# Fitting a nanobody to a DUF192 protein

A tyrosine on one of the target's helices lies cradled by nanobody side chains, with methionines and loop tryptophans making up much of the remaining site. The target is a DUF192 domain-containing protein from Alphaproteobacteria, possibly just one domain of it.

Target: MIVSRDGARRHAFRVEMAVEPYQQMVGLMFRDHVAPDEGMLFDWGTPRESSMWMRNTLIPLDMLFIAADGRIHRIAERTVPHSLAPIPSGGPVRATLELAGGTAERLGIRVGDRVLHRIFGTAP

Starting nanobody: EVQLVESGGGLVQPGGSLRLSCAASGVTFSDNLMGWFRQAPGKGREFVATHDRRGGGRRTNYADSVKGRFTISRDNAGNSVYLQMNSLRAEDTAVYYCLFGEYRDGIPDRASAYWGQGTQVTVSS

Folding the sequences together gives this model.
């Protein structure tokens, strides 16, 4: 769940977890659809610099780079399908959440919003 | 650039065996993961098995549907991976794709995740 900075907005998502290396390497490659309330949460284990890309990725994505406390550090919106250009986190992050492209704009999700999930200690 | 060539697919009766091979060339880093996914018609790519070589360690993972029937292995040079498939069933029919991925600073590097062209496995009477 993503909660706005003032707590007034809440957005629930059904996420696939990418924890194992093979899950993180594959990500959303070859998916032709990601539902508006679905996504993939890449669990990096410890905060670290990360870089994403769109190799073999058929649809645009929004990438949310999330700090250890669950705060969204950076958002890369509407990434370009098939692009090999690196999309860096811009600093250490605990996780990356990939959503359907345009979701952040549609729902008003912004940098500084908080992600509620057990890996951040922000939910059970 | 890494290139992957799969081989060993074919037609086999239920209960039969096949051995798939995947050879990687253009490998940059010694720490890497090789593995197999499969795709049946009209379905997405499904995880089958991986052989993860990292920091001198080796780990294998298998999908629940193939545990005990399939064995993943790697040659001594580590640039080829094999999938021994025993006790094959009709539901194992799919195109089998080789996956190769590298680690950068201990993190899986999506920039290095590569796929082969696939090899067909058909299990039919």
């Amino acid at each position: 769940m993503i909660v706005s900075r003032d707590g007034a907005r809440r957005h629930a998502f059904r996420v696939e977890m990418a924890v194992e290396p093979y899950q993180q390497m594959v990500g959303l490659m070859f998916r032709d659809h990601v539902a508006p309330d679905e996504g993939m949460l890449f669990d990096w284990g410890t905060p670290r610099e990360s870089s994403m890309w769109m190799r073999n990725t058929l649809i645009p994505l929004d990438m949310l780079f999330i700090a250890a406390d669950g705060r969204i550090h950076r958002i890369a919106e509407r990434t370009v399908p098939h692009s090999l250009a690196p999309i860096p986190s811009g600093g250490p992050v605990r996780a990356t959440l990939e959503l359907a492209g345009g979701t952040a704009e549609r729902l008003g999700i912004r940098v500084g919003d908080r992600v509620l999930h057990r890996i951040f200690g922000t939910a059970p | 650039e890494v290139q992957l060539v799969e081989s060993g697919g074919g037609l086999v009766q239920p209960g039969g065996s096949l051995r798939l091979s995947c050879a990687a060339s253009g490998v940059t880093f010694s720490d890497n993961l090789m593995g197999w996914f499969r795709q049946a018609p009209g379905k997405g790519r499904e995880f089958v098995a991986t052989h993860d070589r990292r920091g001198g360690g080796r780990r294998t993972n298998y999908a629940d549907s193939v545990k005990g029937r399939f064995t993943i292995s790697r040659d001594n040079a580590g640039n080829s991976v094999y999938l021994q498939m025993n006790s094959l069933r009709a539901e194992d029919t799919a195109v089998y794709y080789c996956l190769f991925g590298e680690y950068r600073d201990g993190i899986p590097d999506r920039a290095s995740a590569y796929w082969g062209q696939g090899t067909q496995v058909t299990v039919s009477s």

All structures here, and all verdicts on whether binding rises, falls or holds, come from computation rather than measurement. Numbering is sequential along each chain, not by an antibody scheme. The tyrosine is target Tyr22. Substitutions are always in the binder, and each variant is compared with the parent, the best design so far.

## 1. Positions 52, 101, 103 and 114

Does p.Asp52Tyr + p.Gly101Ala + p.Tyr103Lys + p.Tyr114His compromise binding? Asp52 grazes target Pro21 and Gly101 target Met25, while Tyr103 packs against both and Tyr114 against target Arg55.

Yes, predicted binding suffers badly. No reliable pose emerges, though lysine seems a poor replacement for a ring on this nonpolar patch.

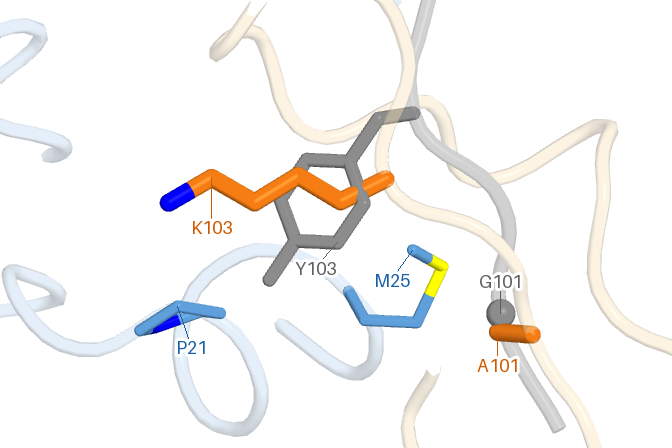
p.Tyr103Lys and p.Gly101Ala near target Pro21 and Met25, with old side chains gray, new ones orange and target residues blue. Only one of the repeated predictions is pictured each time, with dashes for its possible hydrogen bonds; a bond that most other predictions lack is treated as absent in the text.

## 2. Positions 106 and 113

True or false: p.Gly106Leu + p.Ala113Asp would boost affinity? Gly106 skims target Arg48, and Ala113 rests on target Met25.

False; predicted affinity plunges, and the pose is uncertain. A charge against methionine may be costly, as may losing a flexible glycine.

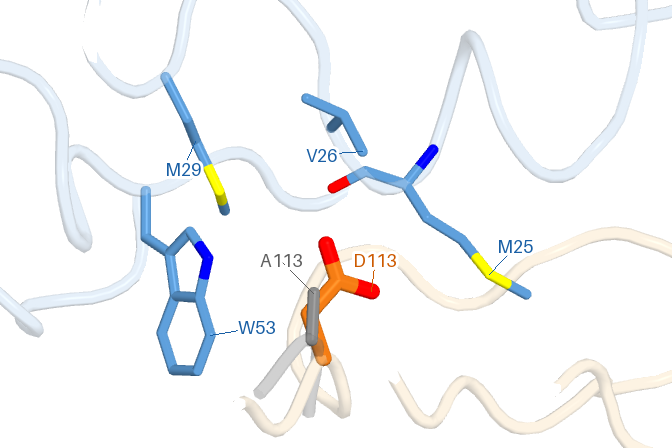
p.Ala113Asp with target Met25, Val26, Met29 and Trp53.

## 3. Positions 107, 110, 111 and 113

Would you expect p.Ile107Arg + p.Arg110Lys + p.Ala111Ile + p.Ala113Pro to destabilise the complex? On the target, Ile107 touches Trp44 and Arg48, Ala111 touches Trp53, and Ala113 meets Met25, as does Arg110, which also pairs with Glu98.

No, predicted stability stays about level, and the parent is kept. Lys110 and Ile111 pack on target Trp53, and Pro113 adds target Met29. New hydrogen bonds may be offset by the lost salt bridge and by Arg107 sitting near the like-charged target Arg48.

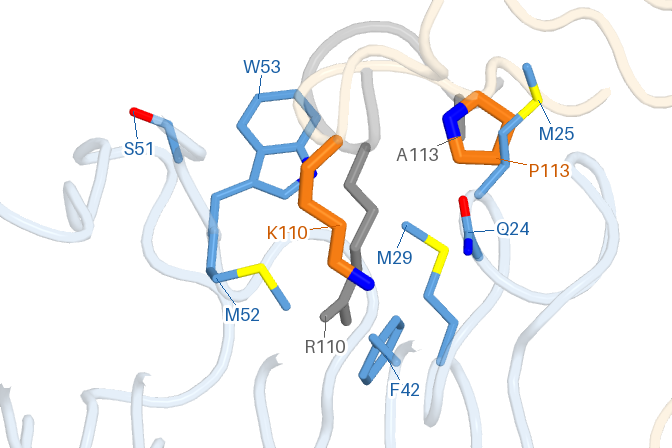
p.Arg110Lys and p.Ala113Pro with target Met25, Met29 and Trp53.

## 4. Positions 33 and 107

Does p.Leu33Phe + p.Ile107Val weaken binding? Leu33 nestles against target Pro21, Tyr22 and Met25, and Ile107 against target Trp44 and Arg48.

Yes, binding is predicted to weaken, with no dependable pose. Phenylalanine may crowd the helix, or valine may fall short of its partners.

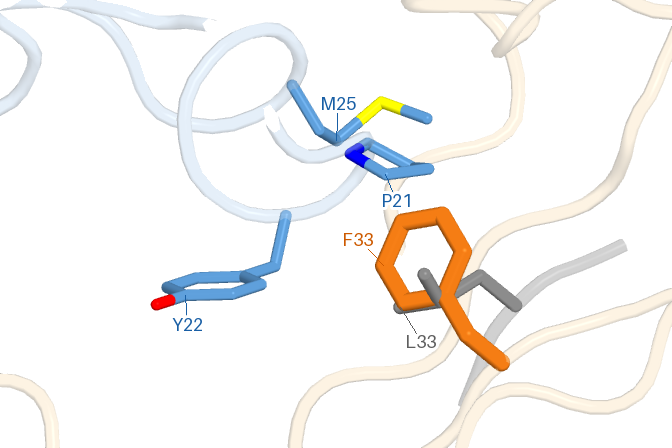
p.Leu33Phe with target Pro21, Tyr22 and Met25.

## 5. Positions 50 and 114

True or false: p.Thr50Ile + p.Tyr114Ile would raise affinity? Thr50 lies against target Tyr22, and Tyr114 against target Arg55.

False; computed affinity holds about steady, so the parent stays. Ile50 still meets the tyrosine, while Ile114 makes no lasting contact. Either both changes are mild or they cancel.

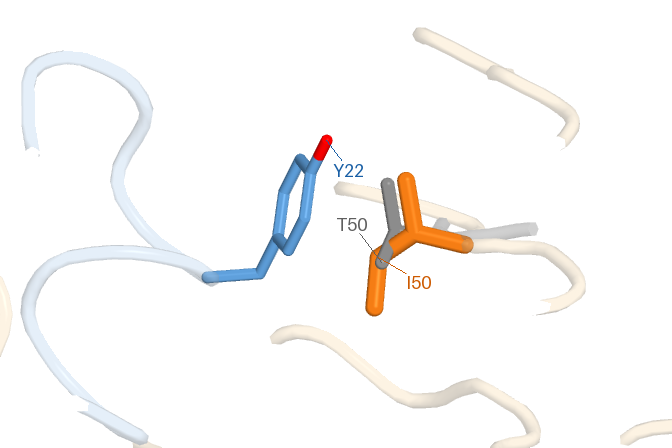
p.Thr50Ile beside target Tyr22.

## 6. Positions 50, 103, 111 and 114

Would you expect p.Thr50Ile + p.Tyr103Phe + p.Ala111Leu + p.Tyr114Arg to destabilise the complex? Thr50 touches target Tyr22, Tyr103 target Pro21 and Met25, Ala111 target Trp53, and Tyr114 target Arg55.

No, the modelled complex is stabilised, and this becomes the parent. Leu111 spans target Trp53 and Pro86, Ile50 keeps target Tyr22, and Phe103 keeps only target Pro21. Arg114 packs on target Arg55 despite their like charges, and binder Arg110 gains a hydrogen bond to the target's Gln24 backbone. Fuller nonpolar packing may help, but no substitution is isolated.

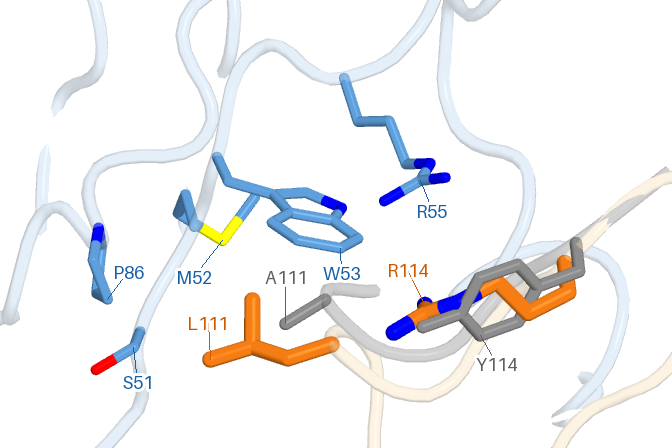
p.Ala111Leu and p.Tyr114Arg with target Trp53, Arg55 and Pro86.

## 7. Positions 109 and 110

Does p.Asp109Leu + p.Arg110Lys compromise binding? Asp109 brushes target Met25; Arg110 bonds to the target's Gln24 backbone and packs on its Trp44 and Met52.

No, it is a predicted improvement, and both substitutions carry forward. Lys110 keeps the bond and target Met52, while Leu109 still only brushes target Met25. The contacts explain little, though shedding a charge near methionine could help.

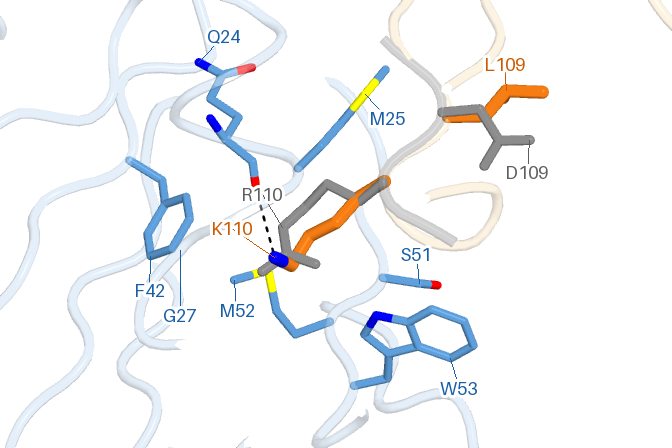
p.Arg110Lys and p.Asp109Leu with target Gln24, Met25 and Met52.

## 8. Positions 109 and 111

True or false: p.Leu109Arg + p.Leu111Trp would boost affinity? Leu109 grazes target Met25, and Leu111 sits on target Trp53 and Pro86.

False; predicted affinity falls steeply. Trp111 adds target Ser51, but binder Ile107 leaves target Arg48. The bulky ring may displace the CDR3 loop, or charge at 109 may be unwelcome.

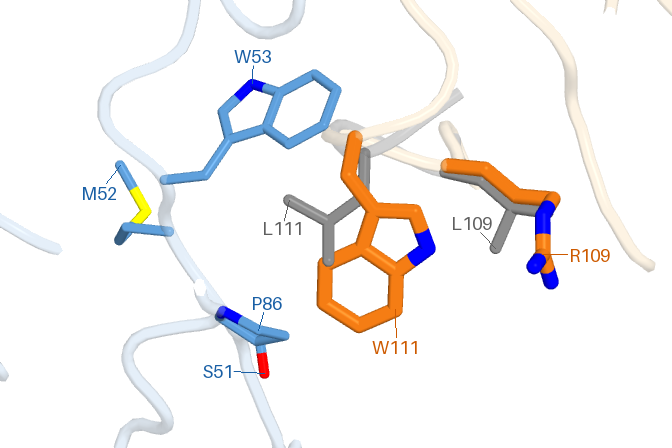
p.Leu111Trp and p.Leu109Arg with target Ser51, Trp53 and Pro86.

## 9. Positions 54 and 114

Would you expect p.Arg54Asp + p.Arg114Pro to destabilise the complex? Arg54 leans on target Pro21, and Arg114 on target Arg55.

Yes, severe destabilisation is predicted, and no convincing pose remains. Both long side chains are gone, and proline may also strain the backbone.

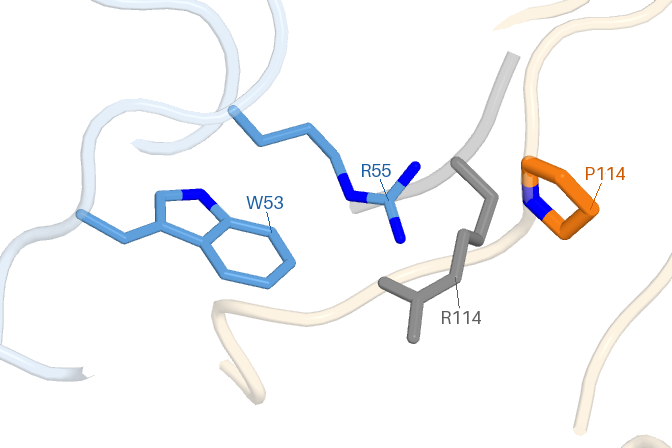
p.Arg114Pro near target Trp53 and Arg55, with the variant laid onto the parent's pose.

## 10. Positions 52, 101, 110 and 111

Does p.Asp52Gly + p.Gly101Ala + p.Lys110Arg + p.Leu111Tyr impair binding? Asp52 and Gly101 skim target Pro21 and Met25 respectively. Lys110 holds target Gln24 and Met52, and Leu111 target Trp53 and Pro86.

Yes, predicted binding is far poorer. With the pose unresolved, the cause is unclear, although arginine at 110 was tolerated earlier.

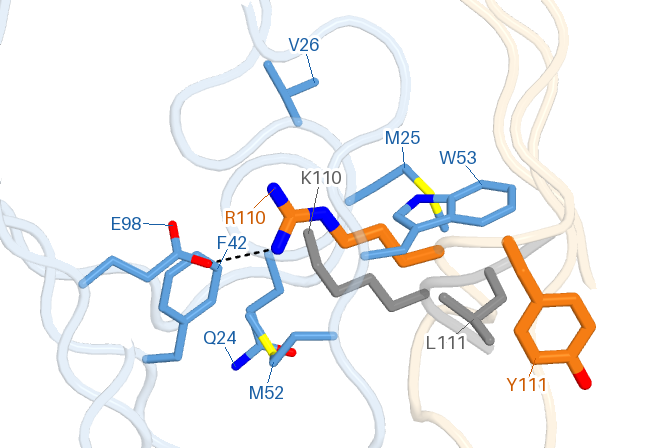
p.Lys110Arg and p.Leu111Tyr with target Gln24, Met52 and Trp53.

## 11. Positions 111 and 114

True or false: p.Leu111Arg + p.Arg114Tyr would increase affinity? Leu111 covers target Trp53 and Pro86, and Arg114 lies along target Arg55.

False; modelled affinity drops sharply. Tyr114 keeps its partner, but Arg111 loses target Pro86, and binder Lys110 loses its hydrogen bond. Charge probably suits the nonpolar spot at 111 poorly.

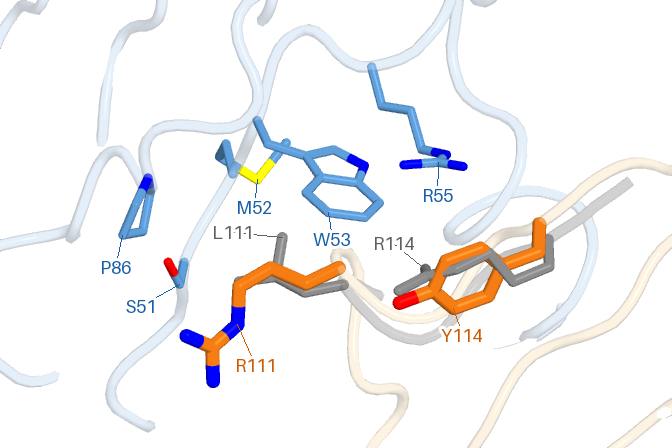
p.Leu111Arg and p.Arg114Tyr with target Trp53, Arg55 and Pro86.

## 12. Positions 50 and 54

Would you expect p.Ile50Leu + p.Arg54Glu to destabilise the complex? Ile50 packs against target Tyr22, and Arg54 against target Pro21.

Yes, computed stability declines, although binder Arg59 gains a salt bridge with target Glu20. Leu50 retains the tyrosine while Glu54 hardly reaches the proline, so lost packing at 54 is a plausible cause.

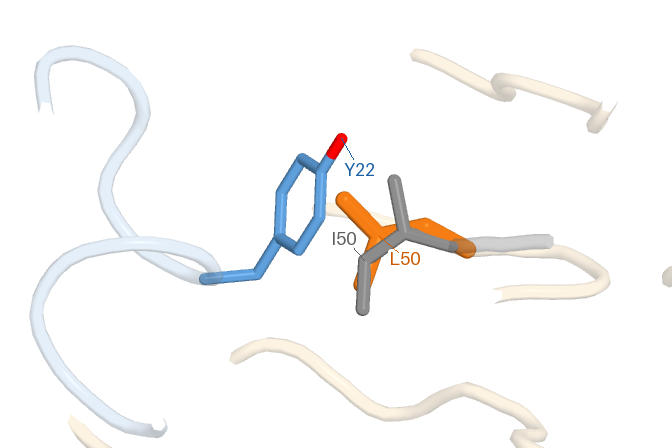
p.Ile50Leu beside target Tyr22.

## 13. Positions 33, 52, 54 and 102

Does p.Leu33Met + p.Asp52Thr + p.Arg54Tyr + p.Glu102Thr compromise binding? Leu33 meets target Pro21, Tyr22 and Met25. Arg54 rests on that proline, Asp52 grazes it, and Glu102 grazes the methionine.

Yes, the predicted loss is large. Met33 and Thr102 preserve the old contacts, but Thr52 and Tyr54 come away from the target, and binder Lys110 releases target Gln24 and Met52. Loosening in both CDR2 and CDR3 may be responsible.

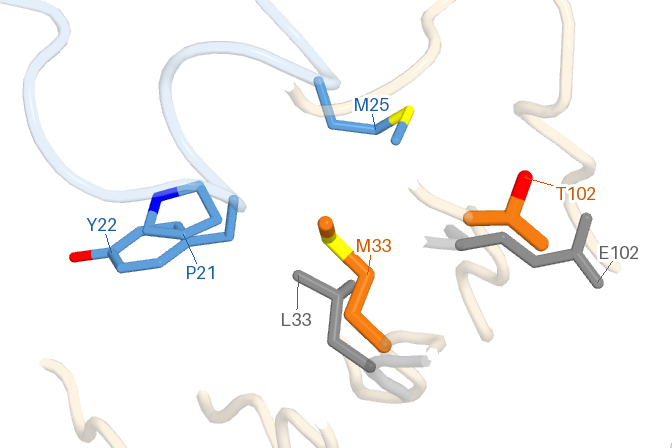
p.Leu33Met and p.Glu102Thr with target Pro21, Tyr22 and Met25.

## 14. Positions 52 and 114

True or false: p.Asp52Ser + p.Arg114Thr would boost affinity? Asp52 lightly touches target Pro21, and Arg114 packs on target Arg55.

False; predicted affinity goes down. Neither new side chain holds a steady contact, and gains elsewhere, including a backbone hydrogen bond from binder Ala113 to target Arg55, apparently cannot compensate.

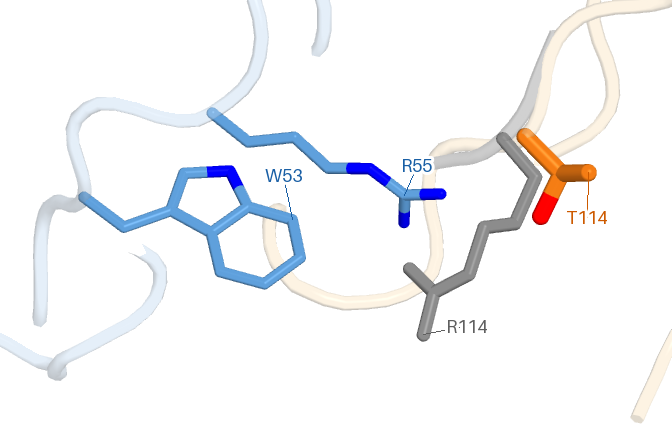
p.Arg114Thr near target Trp53 and Arg55.

## 15. Positions 54, 110, 111 and 114

Would you expect p.Arg54Val + p.Lys110Met + p.Leu111Tyr + p.Arg114Val to destabilise the complex? Arg54 touches target Pro21, Lys110 target Gln24 and Met52, Leu111 target Trp53 and Pro86, and Arg114 target Arg55.

Yes, the modelled complex is less stable. Tyr111 settles among target Met29, Phe42, Met52 and Trp53 and hydrogen-bonds to target Glu98, while Met110 meets target Gln24 and Trp44. Both valines largely lose contact, which may outweigh that extensive packing.

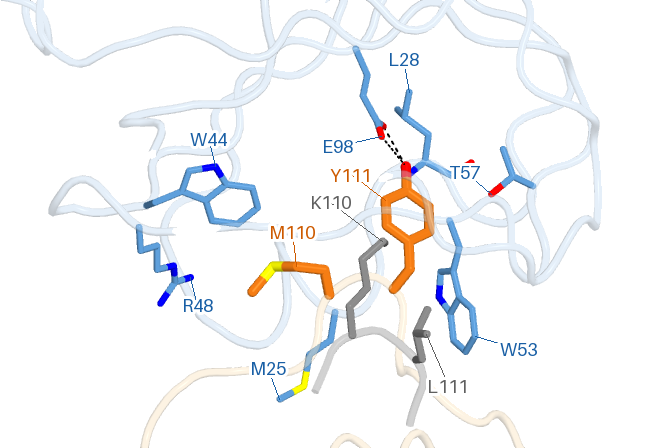
p.Leu111Tyr and p.Lys110Met with target Met25, Trp44, Trp53 and Glu98, with the old binder laid onto the new pose.

## 16. Positions 109 and 114

Does p.Leu109Gly + p.Arg114Gly weaken binding? Leu109 skims target Met25, and Arg114 rests against target Arg55.

Yes, predicted binding weakens greatly. Neither glycine stays in contact, binder Lys110 loses its hydrogen bond, and binder Leu111 leaves target Pro86. The extra flexibility probably unsettles CDR3.

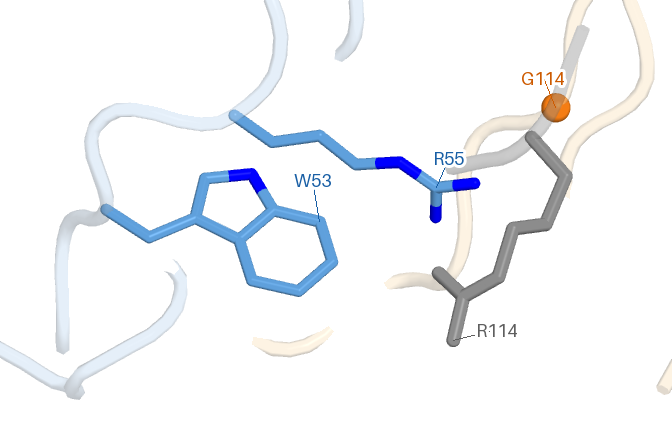
p.Arg114Gly near target Trp53 and Arg55.

## 17. Positions 57 and 110

True or false: p.Gly57Ser + p.Lys110Thr would raise affinity? Gly57 has no lasting target contact; Lys110 bonds to the target's Gln24 backbone and packs on its Met52.

True, predicted affinity goes up, making this the parent. Thr110 packs on target Gln24 and Trp44 and hydrogen-bonds to the target's Ser51 backbone, while binder Leu111 gains target Met52. A compact polar residue may fit more snugly, though Ser57, still out of contact, could contribute indirectly.

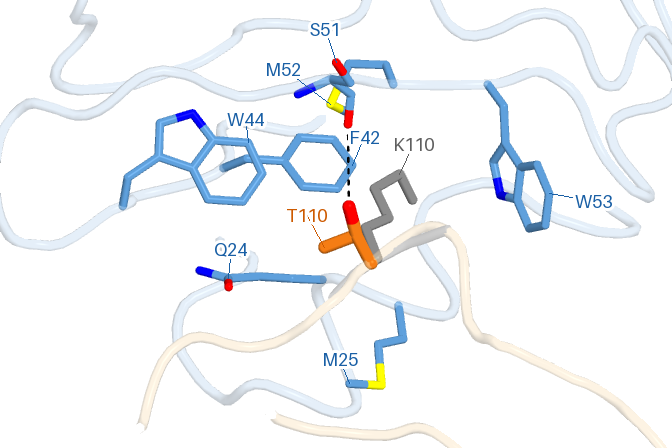
p.Lys110Thr with target Gln24, Trp44, Ser51 and Met52.

## 18. Positions 103 and 109

Would you expect p.Phe103Arg + p.Leu109Ile to destabilise the complex? Phe103 packs on target Pro21, and Leu109 brushes target Met25.

Yes, predicted stability falls. Ile109 packs more fully on the methionine, but Arg103 scarcely reaches the proline, and binder Glu1 loses its salt bridge with target Arg55. Losing the ring may cost more than isoleucine gains.

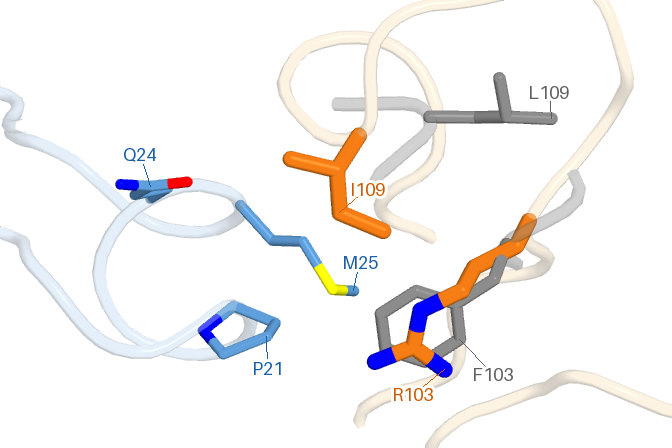
p.Leu109Ile and p.Phe103Arg with target Pro21, Gln24 and Met25.

## What this target wants

The best design is variant 17, carrying p.Thr50Ile + p.Gly57Ser + p.Tyr103Phe + p.Asp109Leu + p.Arg110Thr + p.Ala111Leu + p.Tyr114Arg. It is predicted to bind far better than the start, with a confidently modelled interface.

Final nanobody: EVQLVESGGGLVQPGGSLRLSCAASGVTFSDNLMGWFRQAPGKGREFVAIHDRRGGSRRTNYADSVKGRFTISRDNAGNSVYLQMNSLRAEDTAVYYCLFGEFRDGIPLTLSARWGQGTQVTVSS

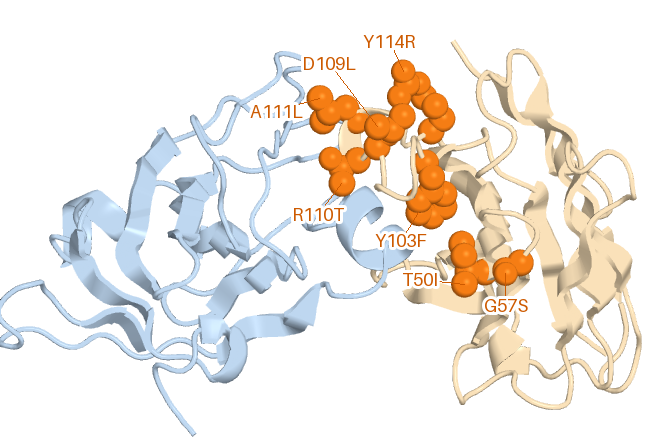
The final complex, with the target pale blue, the binder pale orange and side chains that differ from the start as orange spheres.

The predictions favor nonpolar cover for the target's helical face. Binder Leu33, Phe37, Phe47 and Ile50 surround target Tyr22, an aromatic ring at 103 lies on target Pro21, and a nonpolar residue at 113 meets target Met25. Binder Leu99 and Trp115, never varied, cover target Val26.

Against the target's loops, they favor leucine at 111 for Met52, Trp53 and Pro86, a compact hydrogen-bonding threonine at 110, and a long arginine at 114 along Arg55, despite the like charge. Leucine also suits the lightly touching position 109.

They disfavor charged or aromatic residues at 111, positive charge at 103, charge at 109 or 113, glycines at 109 and 114, and replacing binder Leu33, Asp52 or Arg54. Because every variant combines substitutions, each of these preferences remains an inference.